Designing a minibinder for a Candidatus Azambacteria response regulator

How can two helices grip a surface that mixes oily side chains, exposed backbone and charged groups? This largely loop-built site on a response regulator from Candidatus Azambacteria poses that problem: covering nonpolar surface is favorable, but polar groups that lose their water need new partners. No binder here was made or assayed, and all structures and outcomes are computed.

Target sequence: MDKKTILIIEDEQYHRQVLEKILVQNNFFAVSAPDGYEGLKKIFELKPDLIILDILLPGLSGFAVLEKLRAAEETKKLKVVILSNLGDDYDVKKGMALGIEYYFVKANWTPQQIVDKIKEILK

Starting binder, 68 residues: NALEARLNAAYVKTKKALRIVMERVDADGGKNPKDAARRARLLPKIKALFKALPIVRAEIERERRRRQ

The two are predicted to dock like this:
């Protein structure tokens, strides 16, 4: 069984639940964290195949989570996509400079479209 | 539309303030309680604006189409 593990870091429970459900339906293992500190802990514990990362998190922001994982040898190559309501050029450029695979602006993507892109990234 | 304009102005202002304080809190690990408290107040505000603006904008678009 070669199921990939996706970690979702998102503070709103409904959004976590929607993403977990559709990822499971698409043959992924889905794990979630409600804030940046718990998210960072799970990154180091699980080394997931891909991280879906919101930026506007309580506690440690998504950019700070990303900076920390890029600084550590054991996590620096982990695949990250950002999924956020922030979508200015500033935010996108900051994410790209930290080596993300893709930046999703929440308003522009349905959950199924997000999963389809993740499948492409994980090929 | 006056409501859309007020909400958008609030969104722009809140987003700018939140970026500044978010970067400060991230840099100091949350150790400055004034910055941590300000971030905690701004975060729900911007999330409420993310919910409200699309609703108001969709209503404006429906009215525009009805008048055509």
């Amino acid at each position: 069984m070669d199921k990939k593990t996706i970690l979702i870091i998102e503070d709103e429970q409904y959004h976590r639940q929607v993403l977990e459900k559709i990822l499971v339906q698409n043959n992924f293992f889905a794990v979630s964290a409600p804030d940046g500190y718990e998210g960072l802990k799970k990154i180091f514990e699980l080394k997931p195949d891909l991280i879906i990362l919101d930026i506007l998190l309580p506690g440690l922001s998504g950019f700070a989570v990303l900076e920390k994982l890029r600084a550590a040898e054991e996590t620096k190559k982990l695949k990250v996509v950002i999924l956020s309501n922030l979508g200015d050029d500033y935010d996108v450029k900051k994410g790209m400079a930290l080596g993300i695979e893709y930046y999703f602006v929440k308003a522009n993507w349905t959950p199924q479209q997000i999963v389809d892109k993740i499948k492409e990234i994980l090929k | 539309n006056a409501l859309e304009a007020r909400l958008n102005a609030a969104y722009v202002k809140t987003k700018k303030a939140l970026r500044i304080v978010m970067e400060r809190v991230d840099a100091d690990g949350g150790k400055n309680p004034k910055d941590a408290a300000r971030r905690a107040r701004l975060l729900p505000k911007i999330k409420a604006l993310f919910k409200a603006l699309p609703i108001v904008r969709a209503e404006i678009e429906r009215e525009r189409r009805r008048r055509q």

On the binder's first helix, K15, R19 and E23 form salt bridges, M22 lies against the target's I55 and S61, and D26 hydrogen-bonds to that serine. On the second, R39, L43, K47 and F50 line the target's loop from L56 to G59. Each step mutates the running best, initially this design, and is judged against it. Mutated residues always belong to the binder.

Does R41I/K47E/P54R raise predicted binding? It doesn't; it lowers it sharply. R41 and P54 have no lasting target contacts, but K47 forms a salt bridge with the target's D11 and a hydrogen bond to its L56 backbone. The variant cannot be placed reliably. Repulsion between glutamate and D11 is one plausible cause.

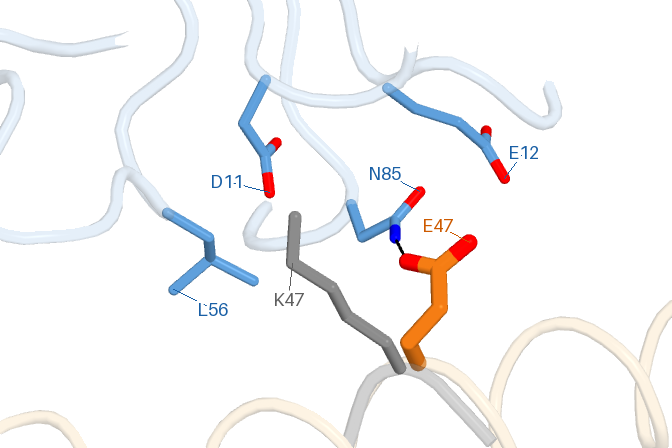
K47E beside target D11, E12, L56 and N85, with the old side chain gray, the new one orange and target residues blue. Here and below, any dashes link polar atoms that lie close in one sampled model; the text goes by what most predictions agree on, which may be fewer bonds.

After I46V/K47I, is the binder predicted to attach better? No, much less well. I46 only grazes the target's L56, and valine is shorter still, while isoleucine cannot make either of K47's polar bonds. With no dependable bound structure, the two effects cannot be separated.

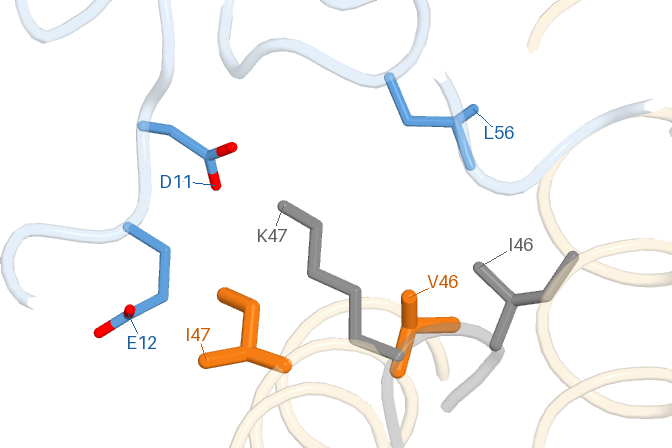
K47I and I46V near target D11, E12 and L56.

Would E23R/L43M/K47E make a stronger or weaker binder? Far weaker, by prediction, with an uncertain binding mode. E23 hydrogen-bonds to the target's Y90 and pairs with its K94, while L43 rests on its L56 and P58. The reversals at 23 and 47 could each turn an attraction into a repulsion.

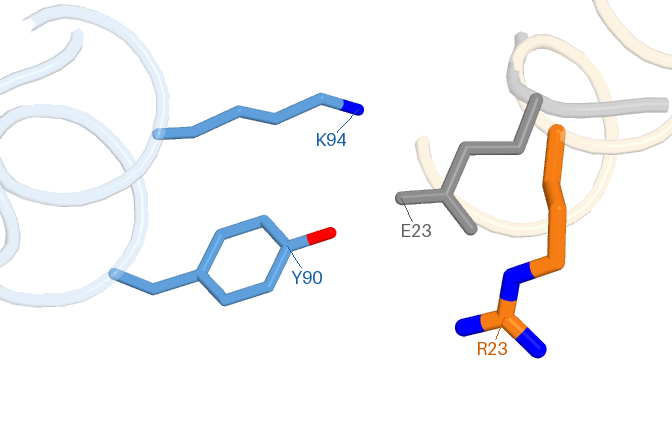
E23R, overlaid on the earlier design's pose, with target Y90 and K94.

Is D26N/R39E expected to increase affinity? No; a large decrease is expected. D26 hydrogen-bonds to the backbone and side chain of the target's S61, and R39 to the target backbone at L57 and G59. No clear complex emerges. Asparagine is a weaker acceptor than aspartate, and glutamate cannot donate as arginine does, so both attachments may suffer.

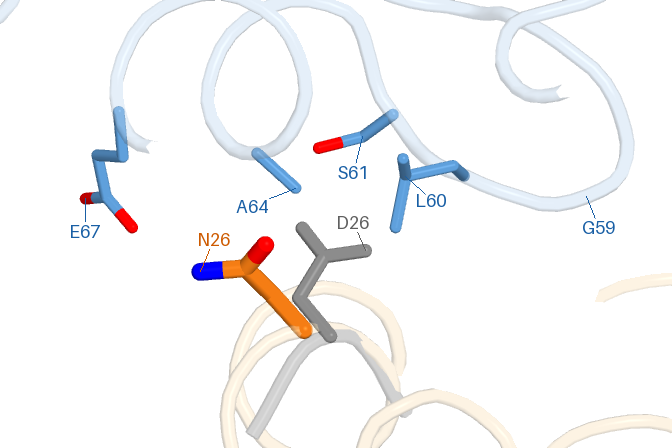
D26N, overlaid on the earlier design's pose, with target G59, L60, S61 and A64.

Is predicted binding impaired by E23N/R39Y/K47I? No, it's roughly preserved, and the starting design remains the running best. N23 only brushes the target's Y90 and K94, and I47 gives up lysine's bonds for slight contact with the target's E12. However, Y39 keeps a hydrogen bond to the target's L57 backbone, and the binder's K51 gains a salt bridge to E12. These may offset the losses; K47 is evidently replaceable in this combination.

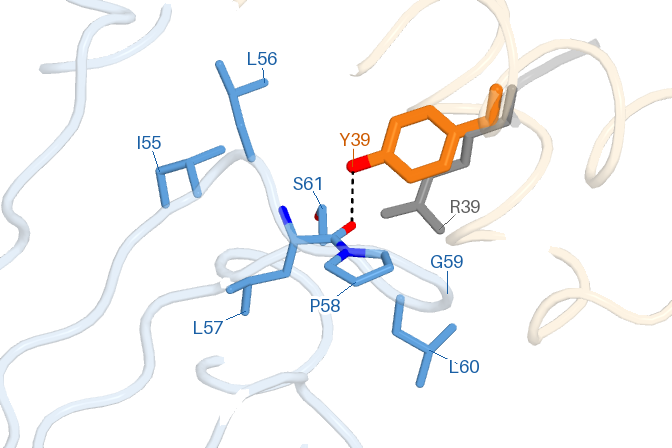
R39Y beside the target loop from I55 to S61.

Compared with the running best, does G29W/L43Q/K47Y improve binding? No, predicted binding declines steeply, and the binder's placement becomes doubtful. G29 sits in a loop without a regular target partner. Likelier causes are the polar glutamine facing the target's nonpolar L56 and P58, and the loss of the charge facing its D11.

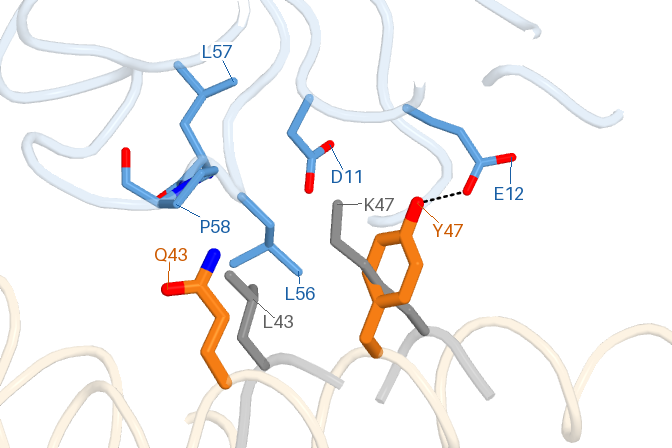
K47Y and L43Q with target D11, E12, L56 and P58.

Does L43I/F50P raise binding in the model? It doesn't; it lowers it. L43 and F50 both cover the target's L56, and F50 also meets its N85. The new contacts are uncertain, but proline removes the aromatic ring and may distort the second helix, while isoleucine changes the shape at 43.

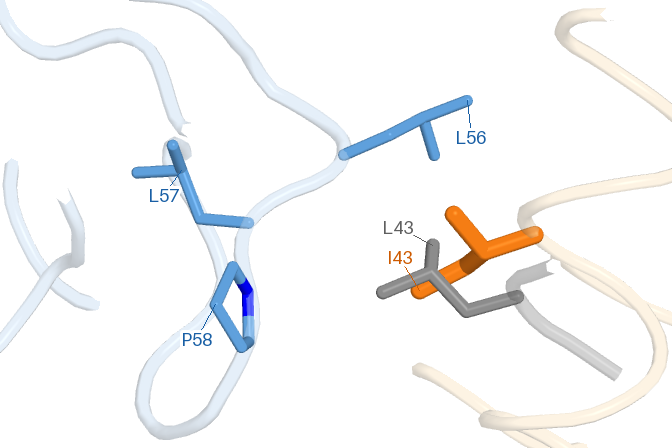
L43I next to target L56, L57 and P58.

Is the binder expected to attach better after R39K/K47N/F50K? No, far less well, and without a well-defined position. Lysine at 39 lacks arginine's broad hydrogen-bonding tip, asparagine cannot form a salt bridge with the target's D11, and lysine at 50 brings charge toward its oily L56. Any of these could contribute.

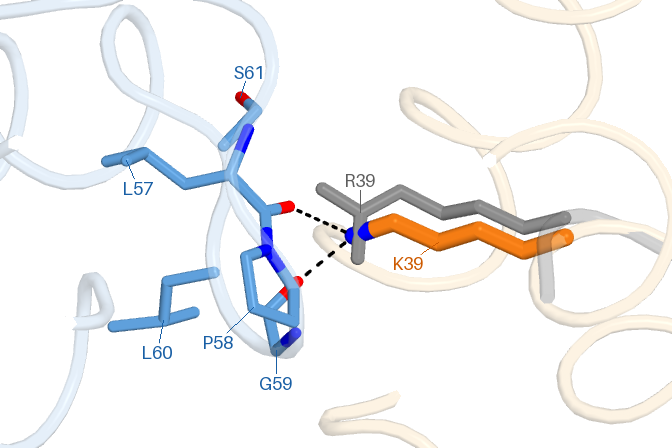
R39K beside target L57, P58, G59, L60 and S61.

Would you call the R19P/L43I variant stronger or weaker? Much weaker, the prediction says. R19 lies against the target's Y90 and forms salt bridges with its D88 and D91. Proline offers no charge and may kink the first helix, although no trustworthy structure confirms this, and L43I may share the blame.

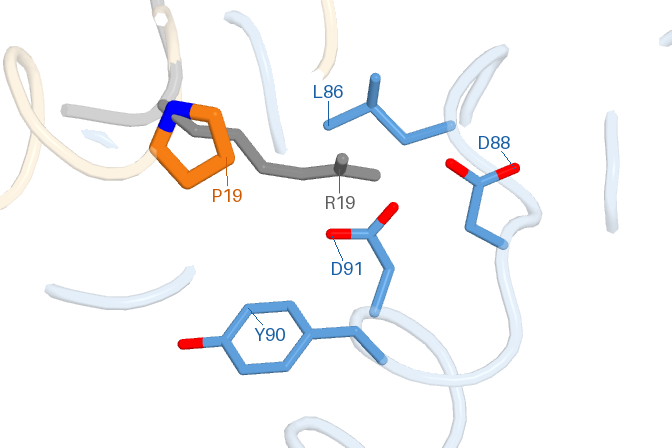
R19P with target L86, D88, Y90 and D91.

Should R19K/E23Y increase affinity? No; a decrease is expected, and the bound geometry is unresolved. Lysine keeps R19's charge but lacks its flat end, which may suit the target's Y90. Tyrosine replaces the acid that pairs with the target's K94 with a bulky neutral ring.

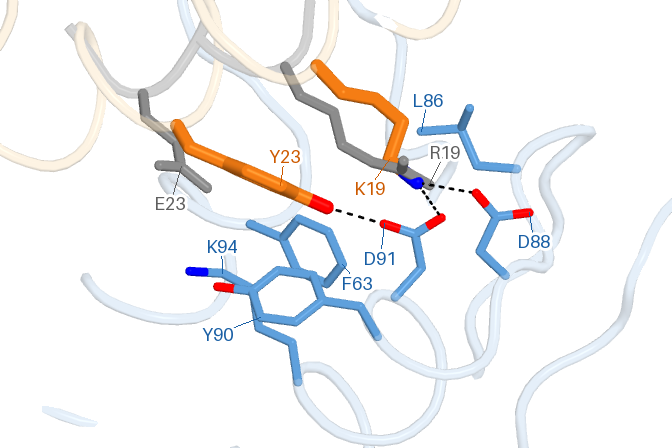
R19K and E23Y near target D88, Y90, D91 and K94.

Is modelled binding impaired by R39A/K51N? Yes, severely, leaving no convincing complex. Alanine cannot reproduce R39's hydrogen bonds to the target's L57 and G59. Since K51 only skims the target's E12, the truncation at 39 seems the likelier cause, though it is not tested alone.

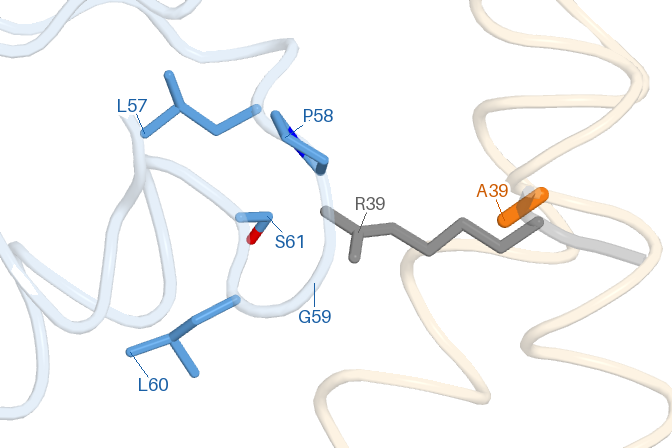
R39A beside the target loop from L57 to S61.

Does R19Q/E23K/L43G improve on the running best? No, predicted binding declines greatly. The new arrangement is unclear, but glutamine removes a charge facing the target's D88 and D91, and lysine may repel its K94. Glycine also strips away the side chain covering the target's L56 and P58, and could loosen the helix.

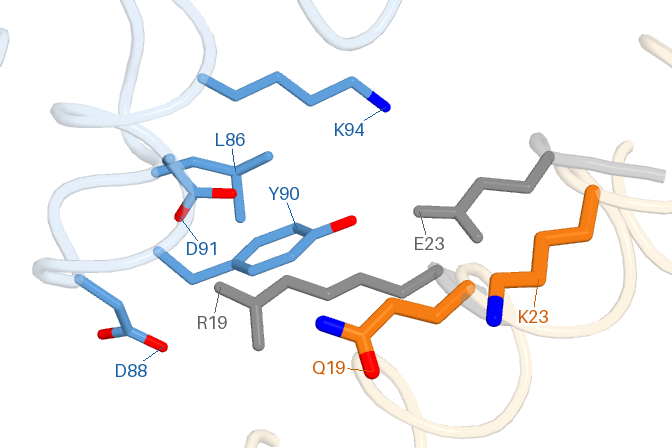
R19Q and E23K, overlaid on the earlier design's pose, with target D88, Y90, D91 and K94.

Does L18V/E23Y raise computed binding? It doesn't; it lowers it markedly, with no reliable fit. L18, on the first helix, hardly reaches the target's L56, and valine has less reach. E23Y again removes the acid serving the target's Y90 and K94. Its presence in both setbacks suggests a poor match without proving one.

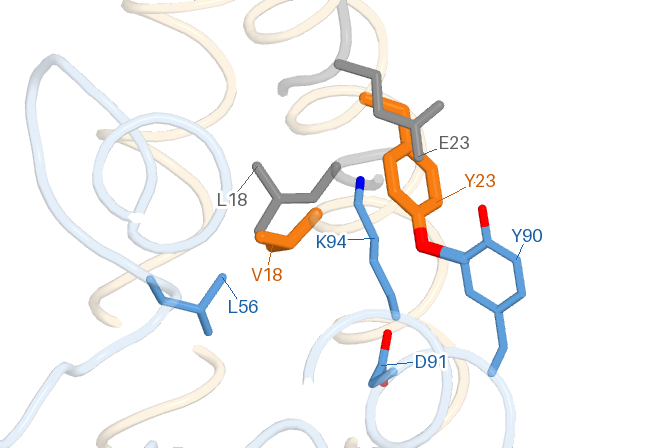
E23Y and L18V with target L56, Y90, D91 and K94.

With D26H/L43M, does the modelled binder attach better? No, much less well. The compact D26 bonds to the target's S61 while nestling against its A64, where a histidine ring may not fit. Methionine also alters the side chain facing the target's L56 and P58, and the structure is too uncertain to say which matters.

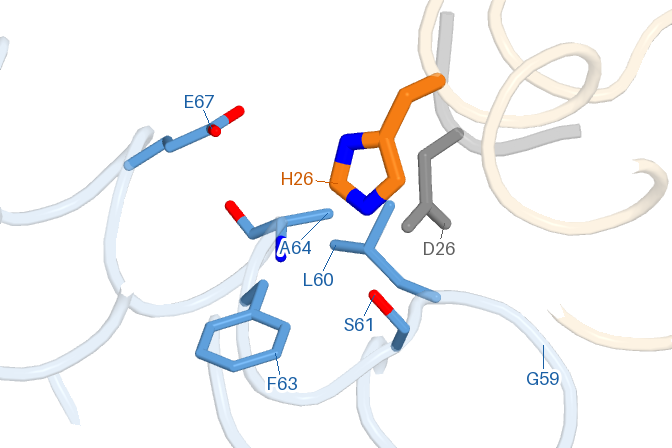
D26H, overlaid on the earlier design's pose, with target S61, F63, A64 and E67.

Would R39Y/P54T give a stronger or weaker binder? Stronger, by prediction, and both mutations enter the running best. Y39 keeps the hydrogen bond to the target's L57 backbone but not to G59, and the binder's L43 gains contact with L57. Meanwhile, binder E23 loses its salt bridge to target K94, and binder F50 leaves target L56. These contacts alone don't explain the gain. Position 54 has no persistent target contact before or after, but replacing its proline may steady the second helix.

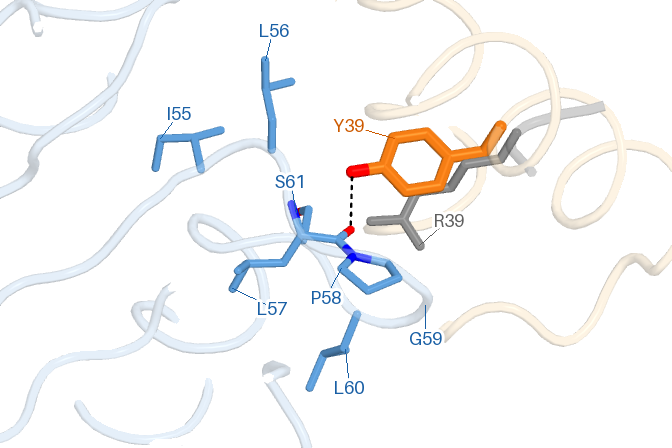
R39Y with target L56, L57, P58 and G59.

Is N8Q/F50E expected to increase affinity? No; a decrease is expected. Position 8, on the first helix, has no steady partner either way. E50 adds a hydrogen bond to the target's N85 and contact with its L86, and binder K15 gains a salt bridge to target D91, while binder L43 loses target L57. The cost of partly burying a charge may outweigh the new bonds.

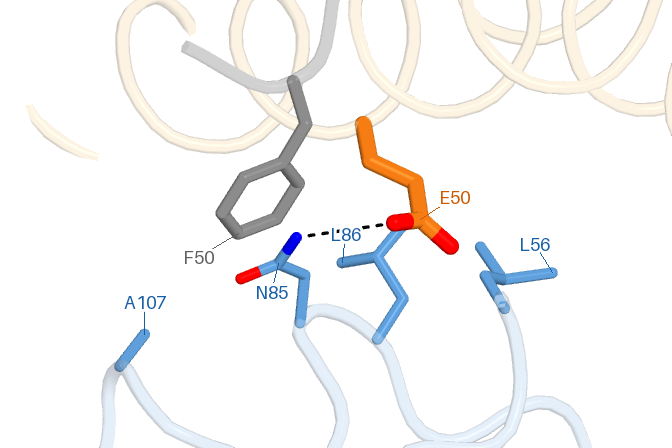
F50E among target L56, N85, L86 and A107.

Is binding impaired by K15Y/R19Y/Y39L? Yes, it is predicted to be heavily impaired, with no settled orientation. The tyrosines remove both positive charges facing the target's D88 and D91, and leucine cannot make Y39's hydrogen bond to its L57 backbone. Both helices probably lose their hold.

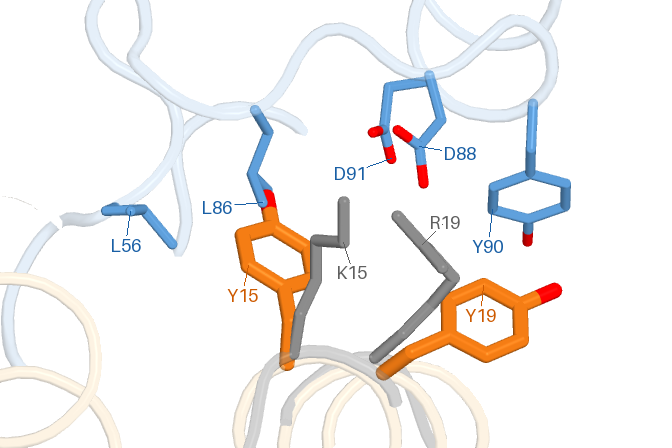
R19Y and K15Y, overlaid on the earlier design's pose, with target L86, D88, Y90 and D91.

Against the running best, does L18F/F50L/K51T improve binding? Yes, predicted binding improves, and all three mutations are carried forward. F18 now rests against the target's L56, which leucine scarcely reached, and L50 meets its L86 as well as N85. Position 51 still has no lasting contact. The binder's Y11 gains a hydrogen bond and close contact with target D88, and binder K15 adds a salt bridge to target D91. In exchange, binder R19 loses its salt bridges and binder L43 leaves target L57. Better nonpolar fit may explain the gain, but no single mutation can be credited.

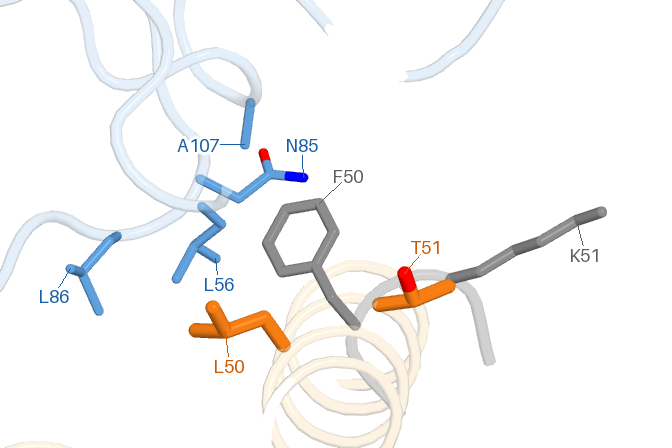
F50L and K51T with target L56, N85, L86 and A107.

Does Y11L/R19K/Y39F raise predicted binding? It doesn't; it lowers it sharply. L11 loses tyrosine's hold on the target's D88. F39 still lies against the target's P58 and G59 but has no hydroxyl to bond to the L57 backbone. Binder K15 also loses its bridge to target D91, and binder L50 its contact with target L86. Although K19 meets that leucine and pairs with the target's D88 and D91, this apparently cannot compensate, which suggests that the tyrosine hydrogen bonds matter.

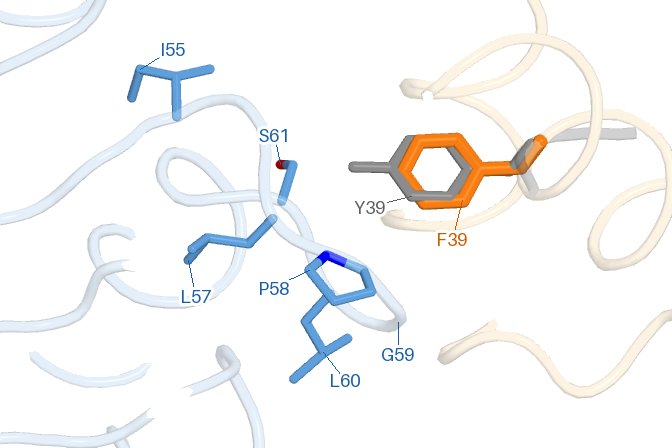
Y39F beside target L57, P58, G59 and S61.

The best design overall carries L18F/R39Y/F50L/K51T/P54T and is predicted to bind far better than the start, with a confidently modelled interface.

Its sequence: NALEARLNAAYVKTKKAFRIVMERVDADGGKNPKDAARYARLLPKIKALLTALTIVRAEIERERRRRQ

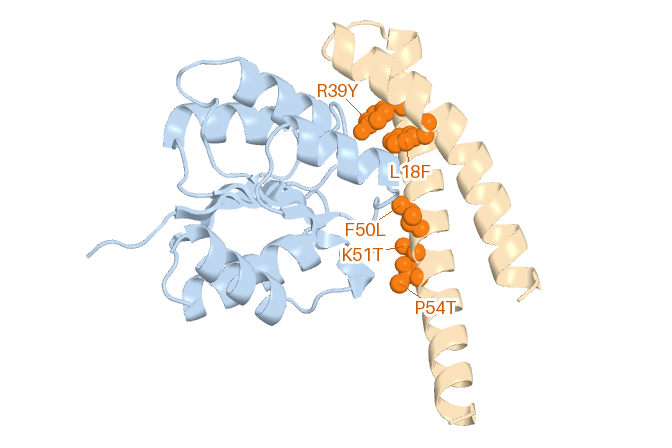
The whole final complex, with the target pale blue, the binder pale orange and side chains that differ from the start as orange spheres.

What does this target want from a binder? The predictions favor a nonpolar center, with the binder's F18, L43 and I46 around the target's L56, binder L50 against target N85 and L86, and binder M22 against target S61 and F63.

Around that center, they favor well-matched polar groups. Tyrosine at binder position 39 offers a hydroxyl to the target's L57 backbone and a ring to its P58 and G59. Aspartate at 26 bonds to the target's S61, glutamate at 23 to its Y90, and lysine at 47 to its D11 and L56 backbone. Tyrosine at 11 and lysine at 15 serve the acidic patch around the target's D88, while arginine at 19 leans on its Y90.

The predictions disfavor designs with reversed charges at binder positions 23 or 47, proline at 19 or 50, a charge at 50, glycine or glutamine at 43, or no hydrogen-bond donor at 39. Because every step combines mutations, these preferences are inferences, and a new hydrogen bond or salt bridge must always be weighed against what is lost elsewhere.